Designing an antibody against a DUF3791 domain-containing protein

A largely helical surface that mixes aromatic rings with polar and charged groups poses a chemical problem: a binder must cover the oily parts without burying polar atoms unpartnered. The target, a DUF3791 domain-containing protein from Bacteroidales, presents such a surface to an antibody Fv. Every structure and binding outcome here is computed, and none is measured.

Target sequence: MEQVGYNNIHLAIMAIEKGAKMMNVPSKNMYMRLKKQGLIHNFLLPYYEELHTQSSDWVARTTVETLKNWEMAQ

Starting design: VH: EVQLVESGPGLVKPSETLSLTCTVSRFSVSEQYWTWIRQPPGKGLEWIGGIRYGKSALYSSWAKSRVTISVDTSKNQFSLKLSSVTAADTAVYYCARVVYYSITKLRYIDLWGQGTLVTVSS VL: DIQMTQSPSSLSASVGDRVTITCQSIKSTLIRIAGWYQQKPGKAPKLLIYETSKLQSGVPSRFSGSGSGTDFTLTISSLQPEDFATYYCAGDHFTTREVTFGQGTKVEIK

Numbering is sequential along each chain. Binder residues are labelled heavy-chain or light-chain, and all others are the target's. Initially, light-chain CDR-L3 lies against Phe43 and Trp70, while the heavy-chain loops gather around the target's C-terminal residues. Each mutant is built on and compared with the baseline, the best design so far.

Light-chain T95I, in CDR-L3, seems to enhance predicted affinity greatly. The threonine rests against Phe43 and Thr66, whereas the isoleucine reaches Thr62 and Glu65, keeping the backbone hydrogen bond to Asn69. Light-chain Phe94 also picks up Thr66. Both residues are beta-branched, so the gain plausibly comes from laying more hydrocarbon along the helix with little change to the loop. This mutant becomes the baseline.

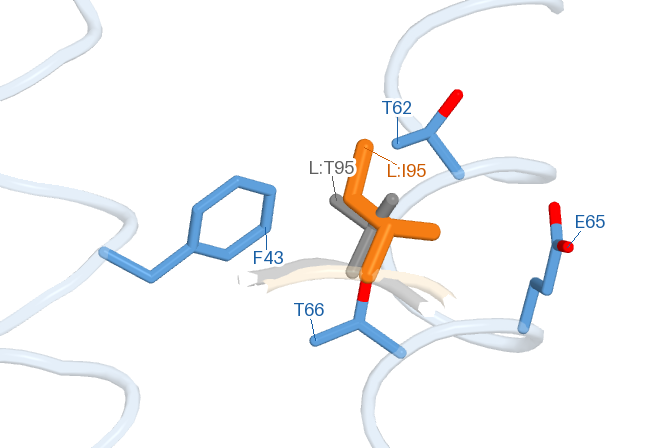
Light-chain T95I beside target Phe43, Thr62, Glu65 and Thr66, with the old side chain gray, the new one orange and target residues blue. Only one of the repeated predictions is pictured each time, with dashes for its possible hydrogen bonds; the discussion ignores those that don't recur across predictions.

The binder with light-chain L30F, in CDR-L1, is predicted to outbind the baseline. Leucine meets only Tyr47, but phenylalanine spans Phe43, Tyr47, Glu50 and Leu51. A broad ring probably suits this aromatic, mostly nonpolar patch. Nearby, light-chain Lys27 gains contacts with Tyr47 and Glu50 and a hydrogen bond to the Pro46 backbone, while light-chain Phe94 loses Thr66. The swap is carried forward.

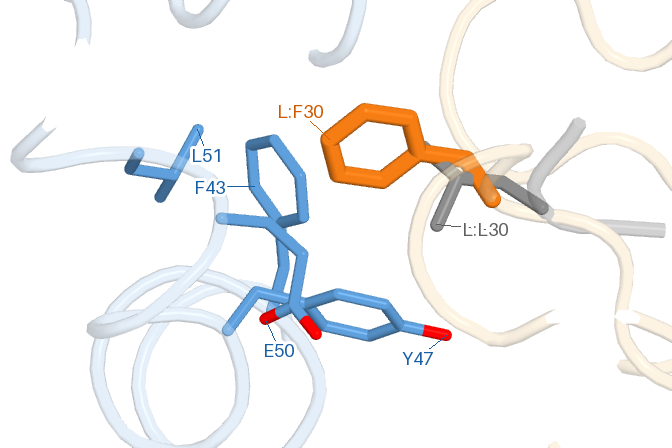
Light-chain L30F with target Phe43, Tyr47, Glu50 and Leu51.

For light-chain F94P with I95L, the predicted direction of binding is steeply downward. In the baseline, light-chain Phe94 contacts Leu39, Asn42, Phe43, Tyr47 and Trp70, and light-chain Ile95 now covers Phe43 as well as Thr62 and Glu65. The mutant has no reliable modelled pose. Proline may distort a loop whose backbone bonds to the target, but the leucine could share the blame.

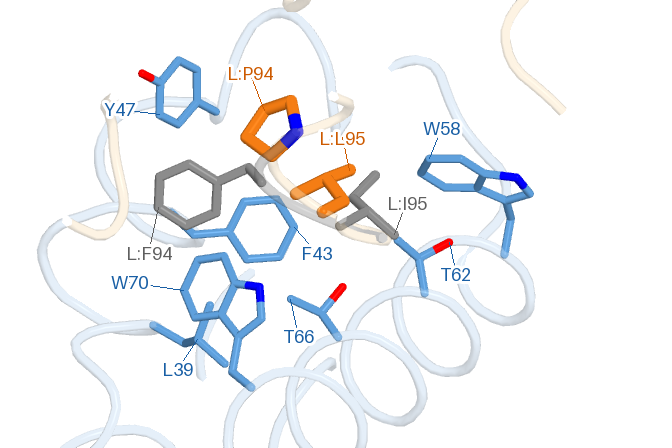
Light-chain I95L and F94P with target Leu39, Phe43, Tyr47, Trp58, Thr62, Thr66 and Trp70.

Light-chain S28L makes the binder stick less tightly in the prediction. The CDR-L1 serine only grazes Glu50, and leucine settles against it. Light-chain Phe94 regains Thr66, but heavy-chain Lys55, Tyr100 and Lys105 lose contact with Met72, Gln74 and Gln37, respectively. An oily side chain is a poor partner for a carboxylate, and its bulk may nudge the whole binder.

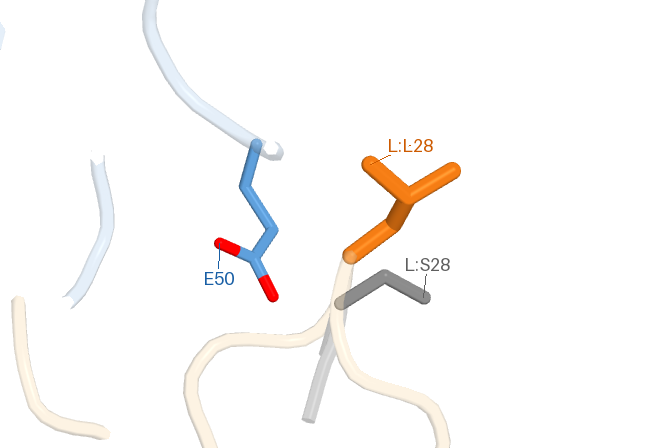
Light-chain S28L with target Glu50.

Adding heavy-chain L58G and light-chain F30L is expected to make binding much weaker. Glycine removes the CDR-H2 side chain that lies on Asn69 and Ala73, and leucine replaces the ring on the Tyr47 patch. No trustworthy pose emerges. The reversal at light-chain position 30 probably costs something, given the earlier single swap, but the glycine's share is unknown.

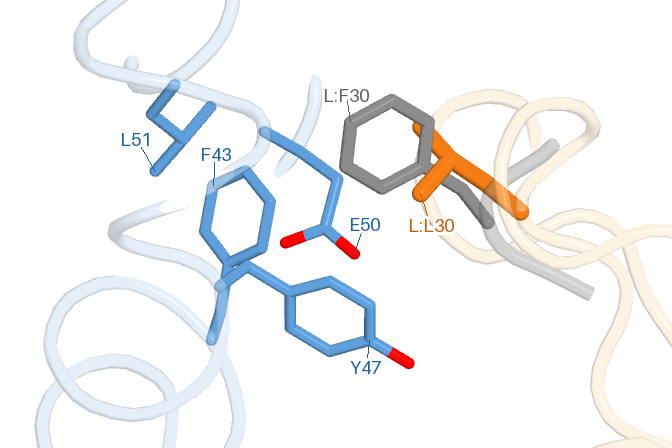
Light-chain F30L with target Phe43, Tyr47, Glu50 and Leu51.

Heavy-chain L58R with light-chain I95P seems to diminish predicted affinity sharply. Arginine only brushes Asn69 and Met72, where leucine lay on Asn69 and Ala73. Proline keeps the backbone bond to Asn69 but trades Phe43, Thr62 and Glu65 for Thr66. The binder shifts: heavy-chain Ile103 finds Trp70, but heavy-chain Arg52 and Lys55 lose their bonds to the target backbone, and heavy-chain Tyr33 leaves Ala73. Either loss of nonpolar packing could be responsible.

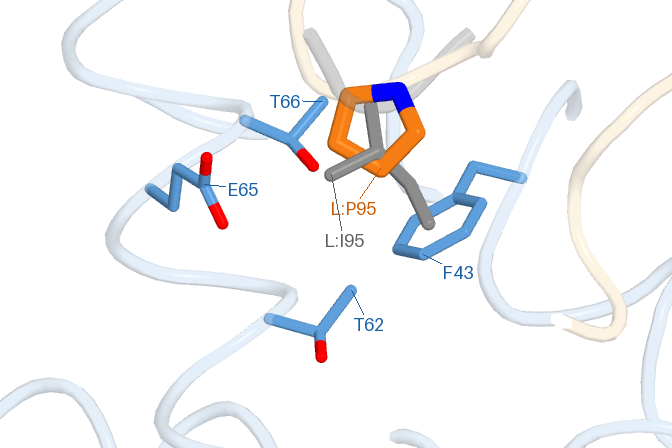
Light-chain I95P with target Phe43, Thr62, Glu65 and Thr66.

The binder with heavy-chain Y33R and Y100S roughly matches the baseline in predicted binding. In CDR-H1, arginine gives up the tyrosine's contact with Ala73 for a hydrogen bond to the Gln74 backbone. In CDR-H3, serine abandons Gln74. Heavy-chain Lys55 also lets go of Glu71 and Met72, and heavy-chain Leu58 of Ala73. The new bond may offset these losses, or the contacts may be worth little. The baseline stands.

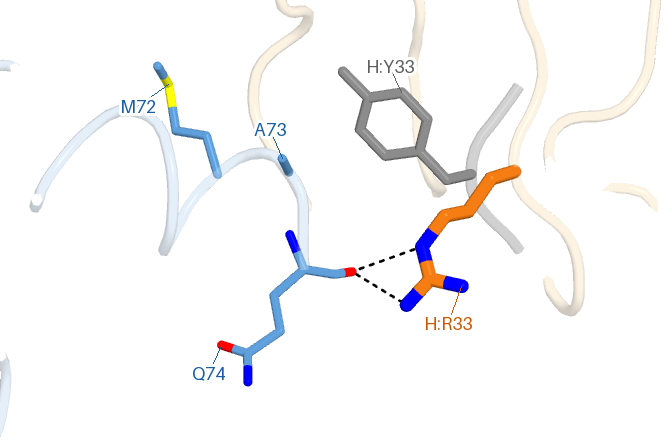
Heavy-chain Y33R with target Met72, Ala73 and Gln74.

With heavy-chain S56I, in CDR-H2, predicted binding moves downward. Serine hardly reaches Met72, while isoleucine sits against it, a reasonable nonpolar pairing. However, heavy-chain Arg107 loses Ala73 and light-chain Phe94 loses Tyr47. Extra bulk at this edge may disturb the fit elsewhere.

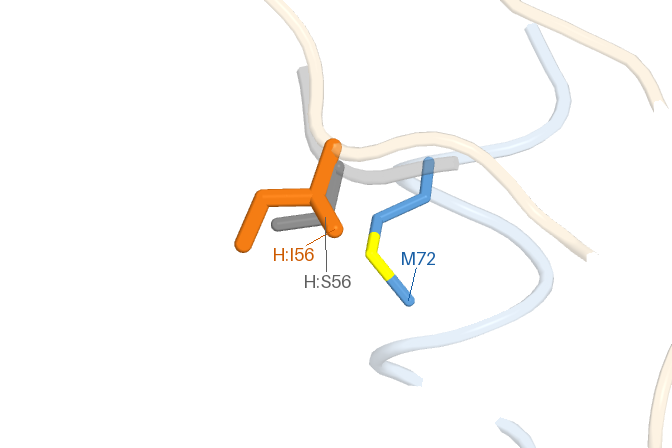
Heavy-chain S56I with target Met72.

Heavy-chain K105G leaves the modelled binder sticking about as well as before. The CDR-H3 lysine bonds to the Lys36 backbone and lies along Gln37 and Trp70, whereas glycine only skims Trp70. Holding a flexible, well-hydrated lysine in place may cost about as much as its contacts return. The swap is not kept.

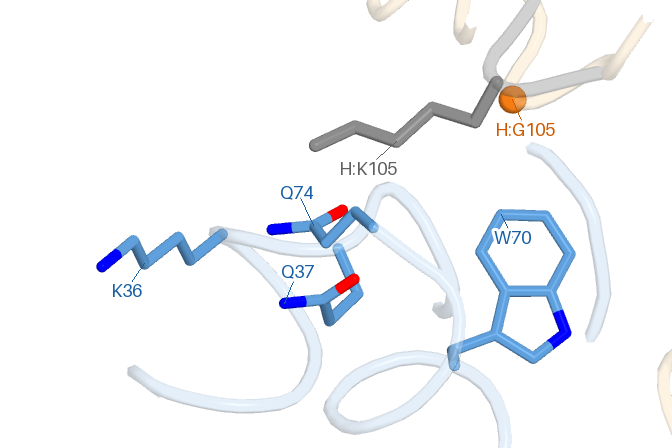
Heavy-chain K105G with target Lys36, Gln37, Trp70 and Gln74.

Adding heavy-chain Y33W should make little difference to predicted binding. Tryptophan keeps the tyrosine's contact with Ala73 and adds hydrogen bonds to the backbone of Ala73 and Gln74. Meanwhile, heavy-chain Arg52 loses its bond to Gln74, heavy-chain Arg107 leaves Ala73, and light-chain Phe94 exchanges Tyr47 for Thr66. This looks like an even trade, and the tyrosine stays.

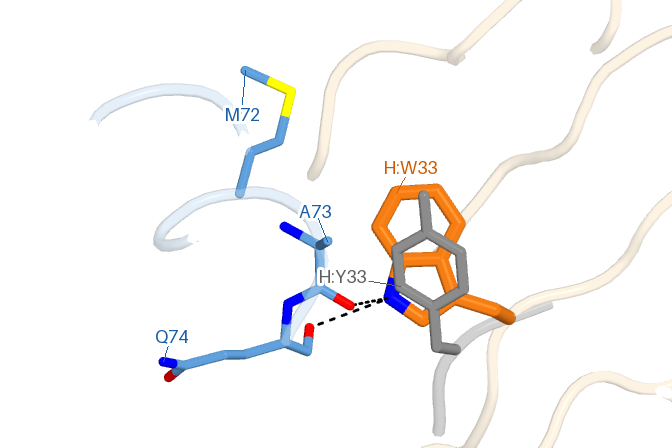
Heavy-chain Y33W with target Met72, Ala73 and Gln74.

Heavy-chain R52H with light-chain R97W seems to diminish predicted affinity severely. The heavy-chain arginine bonds to the Gln74 backbone, and the light-chain one, in CDR-L3, lies across Asn69, Trp70 and Ala73. With both replaced, the binder cannot be placed with confidence. Histidine may lack the reach and tryptophan the flexibility, but the two effects cannot be separated.

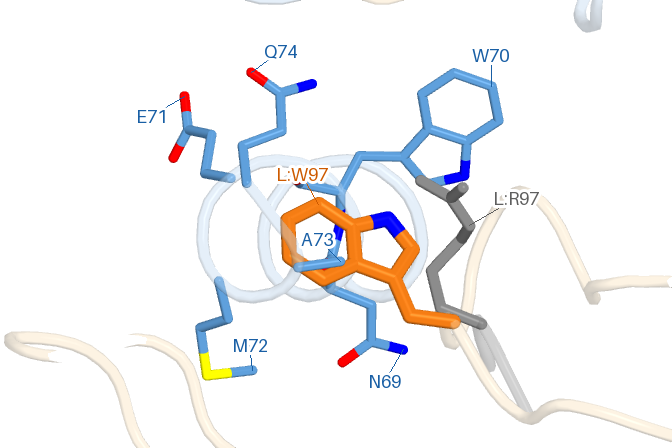
Light-chain R97W laid onto the baseline pose, with target Asn69 through Gln74.

The binder with heavy-chain Y100P and light-chain F94P is predicted to fall far short of the baseline. One swap removes a ring from Gln74, the other a ring from the cluster around Phe43 and Trp70, and again no dependable pose results. Both mutants with light-chain Pro94 fare this way, which casts suspicion on it, although each carries a second swap.

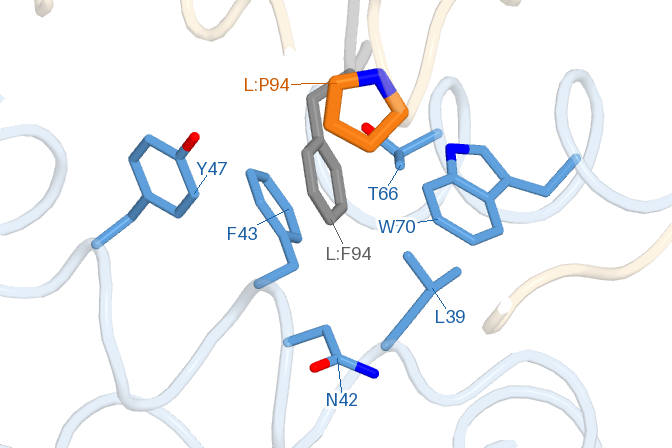
Light-chain F94P laid onto the baseline pose, with target Leu39, Asn42, Phe43, Tyr47, Thr66 and Trp70.

For heavy-chain R107F with light-chain F94V, the predicted direction of binding is steeply upward. In CDR-H3, the arginine touches Ala73, but the phenylalanine has no lasting target contact. Valine keeps Phe43, Tyr47 and the backbone bond to Trp70, while giving up packing against Leu39, Asn42 and Trp70. The backbone of heavy-chain Ile103 now bonds to Asn42, heavy-chain Arg52 bonds to the Ala73 backbone, and heavy-chain Tyr100 reaches Ala73. Heavy-chain Lys105 leaves Gln37, and light-chain Arg97 leaves Ala73. The smaller valine may let CDR-H3 approach, or the phenylalanine may reshape that loop. Neither is tested alone, and both enter the baseline.

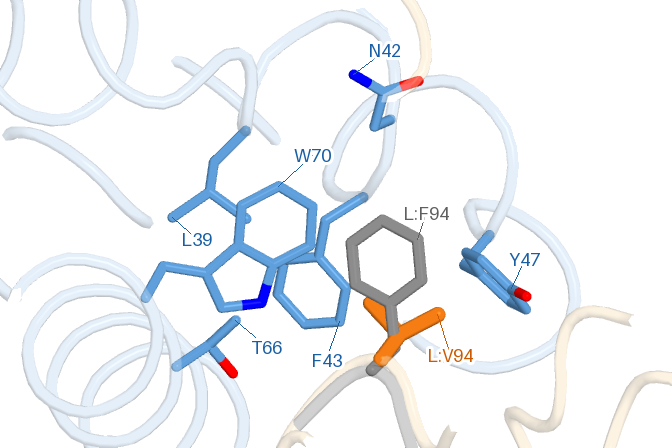
Light-chain F94V with target Leu39, Asn42, Phe43, Tyr47, Thr66 and Trp70.

Light-chain K27E leaves the binder sticking much as before in the prediction. Lysine bonds to the Pro46 backbone and touches Tyr47 and Glu50, while glutamate makes no stable contact. Heavy-chain Lys105 gains Gln37 and Gln74, light-chain Val94 gains Trp70, and heavy-chain Tyr100 loses Ala73. These shifts may compensate, or the lysine may contribute little. The baseline is unchanged.

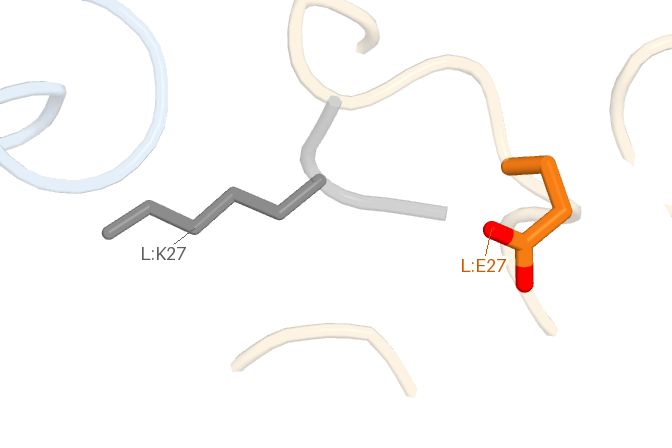
Light-chain K27E, with the old binder laid onto the new pose and no target residue close enough to draw.

Adding light-chain R97G is expected to make binding weaker. In this baseline the arginine lies along Asn69 and Trp70 and hydrogen-bonds to Gln74, and glycine retains none of this. The long stem and polar tip probably both suit this mixed surface, though glycine may also loosen CDR-L3.

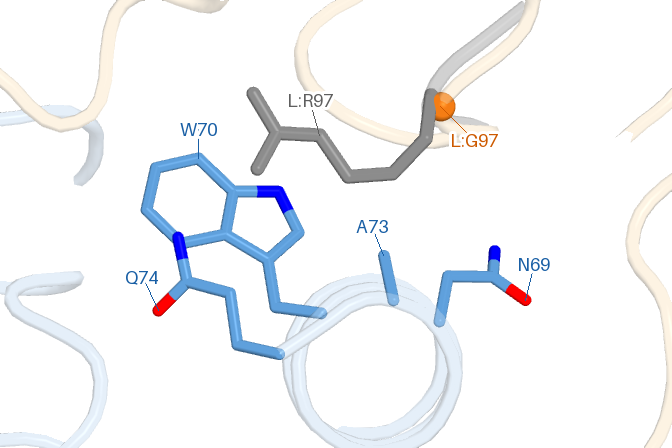
Light-chain R97G with target Asn69, Trp70, Ala73 and Gln74.

Heavy-chain S56F with light-chain I95T seems to diminish predicted affinity greatly. Phenylalanine covers Met72, which serine scarcely meets. Threonine keeps Thr62, Glu65 and the Asn69 bond and adds a hydrogen bond to Thr66, but loses Phe43. Heavy-chain Tyr53 engages Gln74, heavy-chain Arg52 moves from Ala73 and Gln74 to Met72, and heavy-chain Tyr33 leaves Ala73. Earlier single swaps favor light-chain Ile95 and heavy-chain Ser56, so both changes probably contribute.

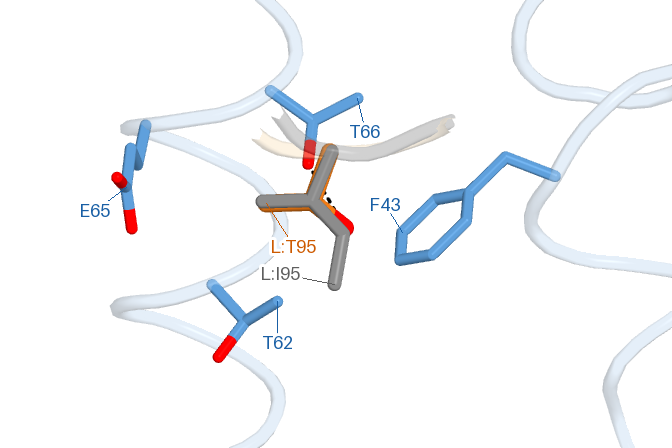
Light-chain I95T with target Phe43, Thr62, Glu65 and Thr66.

The best design overall carries light-chain L30F, F94V and T95I and heavy-chain R107F. It is predicted to bind far better than the start, with a confidently modelled interface.

Final design: VH: EVQLVESGPGLVKPSETLSLTCTVSRFSVSEQYWTWIRQPPGKGLEWIGGIRYGKSALYSSWAKSRVTISVDTSKNQFSLKLSSVTAADTAVYYCARVVYYSITKLFYIDLWGQGTLVTVSS VL: DIQMTQSPSSLSASVGDRVTITCQSIKSTFIRIAGWYQQKPGKAPKLLIYETSKLQSGVPSRFSGSGSGTDFTLTISSLQPEDFATYYCAGDHVITREVTFGQGTKVEIK

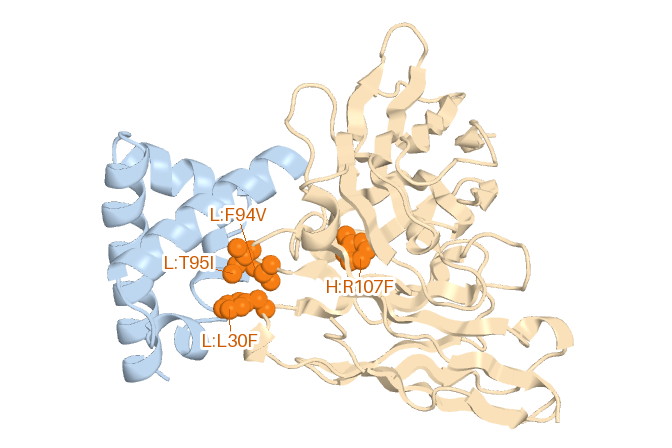
The final complex, with the target pale blue, the binder pale orange and side chains that differ from the start as orange spheres.

The predictions favor a binder anchored by its light-chain loops. Position 30 wants an aromatic ring against Phe43, Tyr47 and Leu51. Position 95 wants a branched nonpolar side chain along Thr62 and Glu65, and position 97 a long one with a polar tip, such as arginine, across Asn69 and Trp70. Valine at light-chain 94 is favored together with phenylalanine at heavy-chain 107, and the backbone bonds from CDR-L3 to Asn69 and Trp70 persist through every improvement.

Around the target's C-terminus, heavy-chain Arg52 and Leu58 are prudent to keep, though neither is tested alone. Heavy-chain positions 33 and 105 and light-chain 27 tolerate the swaps tried. The predictions argue against bulky nonpolar groups at light-chain 28 and heavy-chain 56 and, less certainly, against proline at light-chain 94 or 95. A new contact at the rim appears to be worth little if it unsettles the fit elsewhere.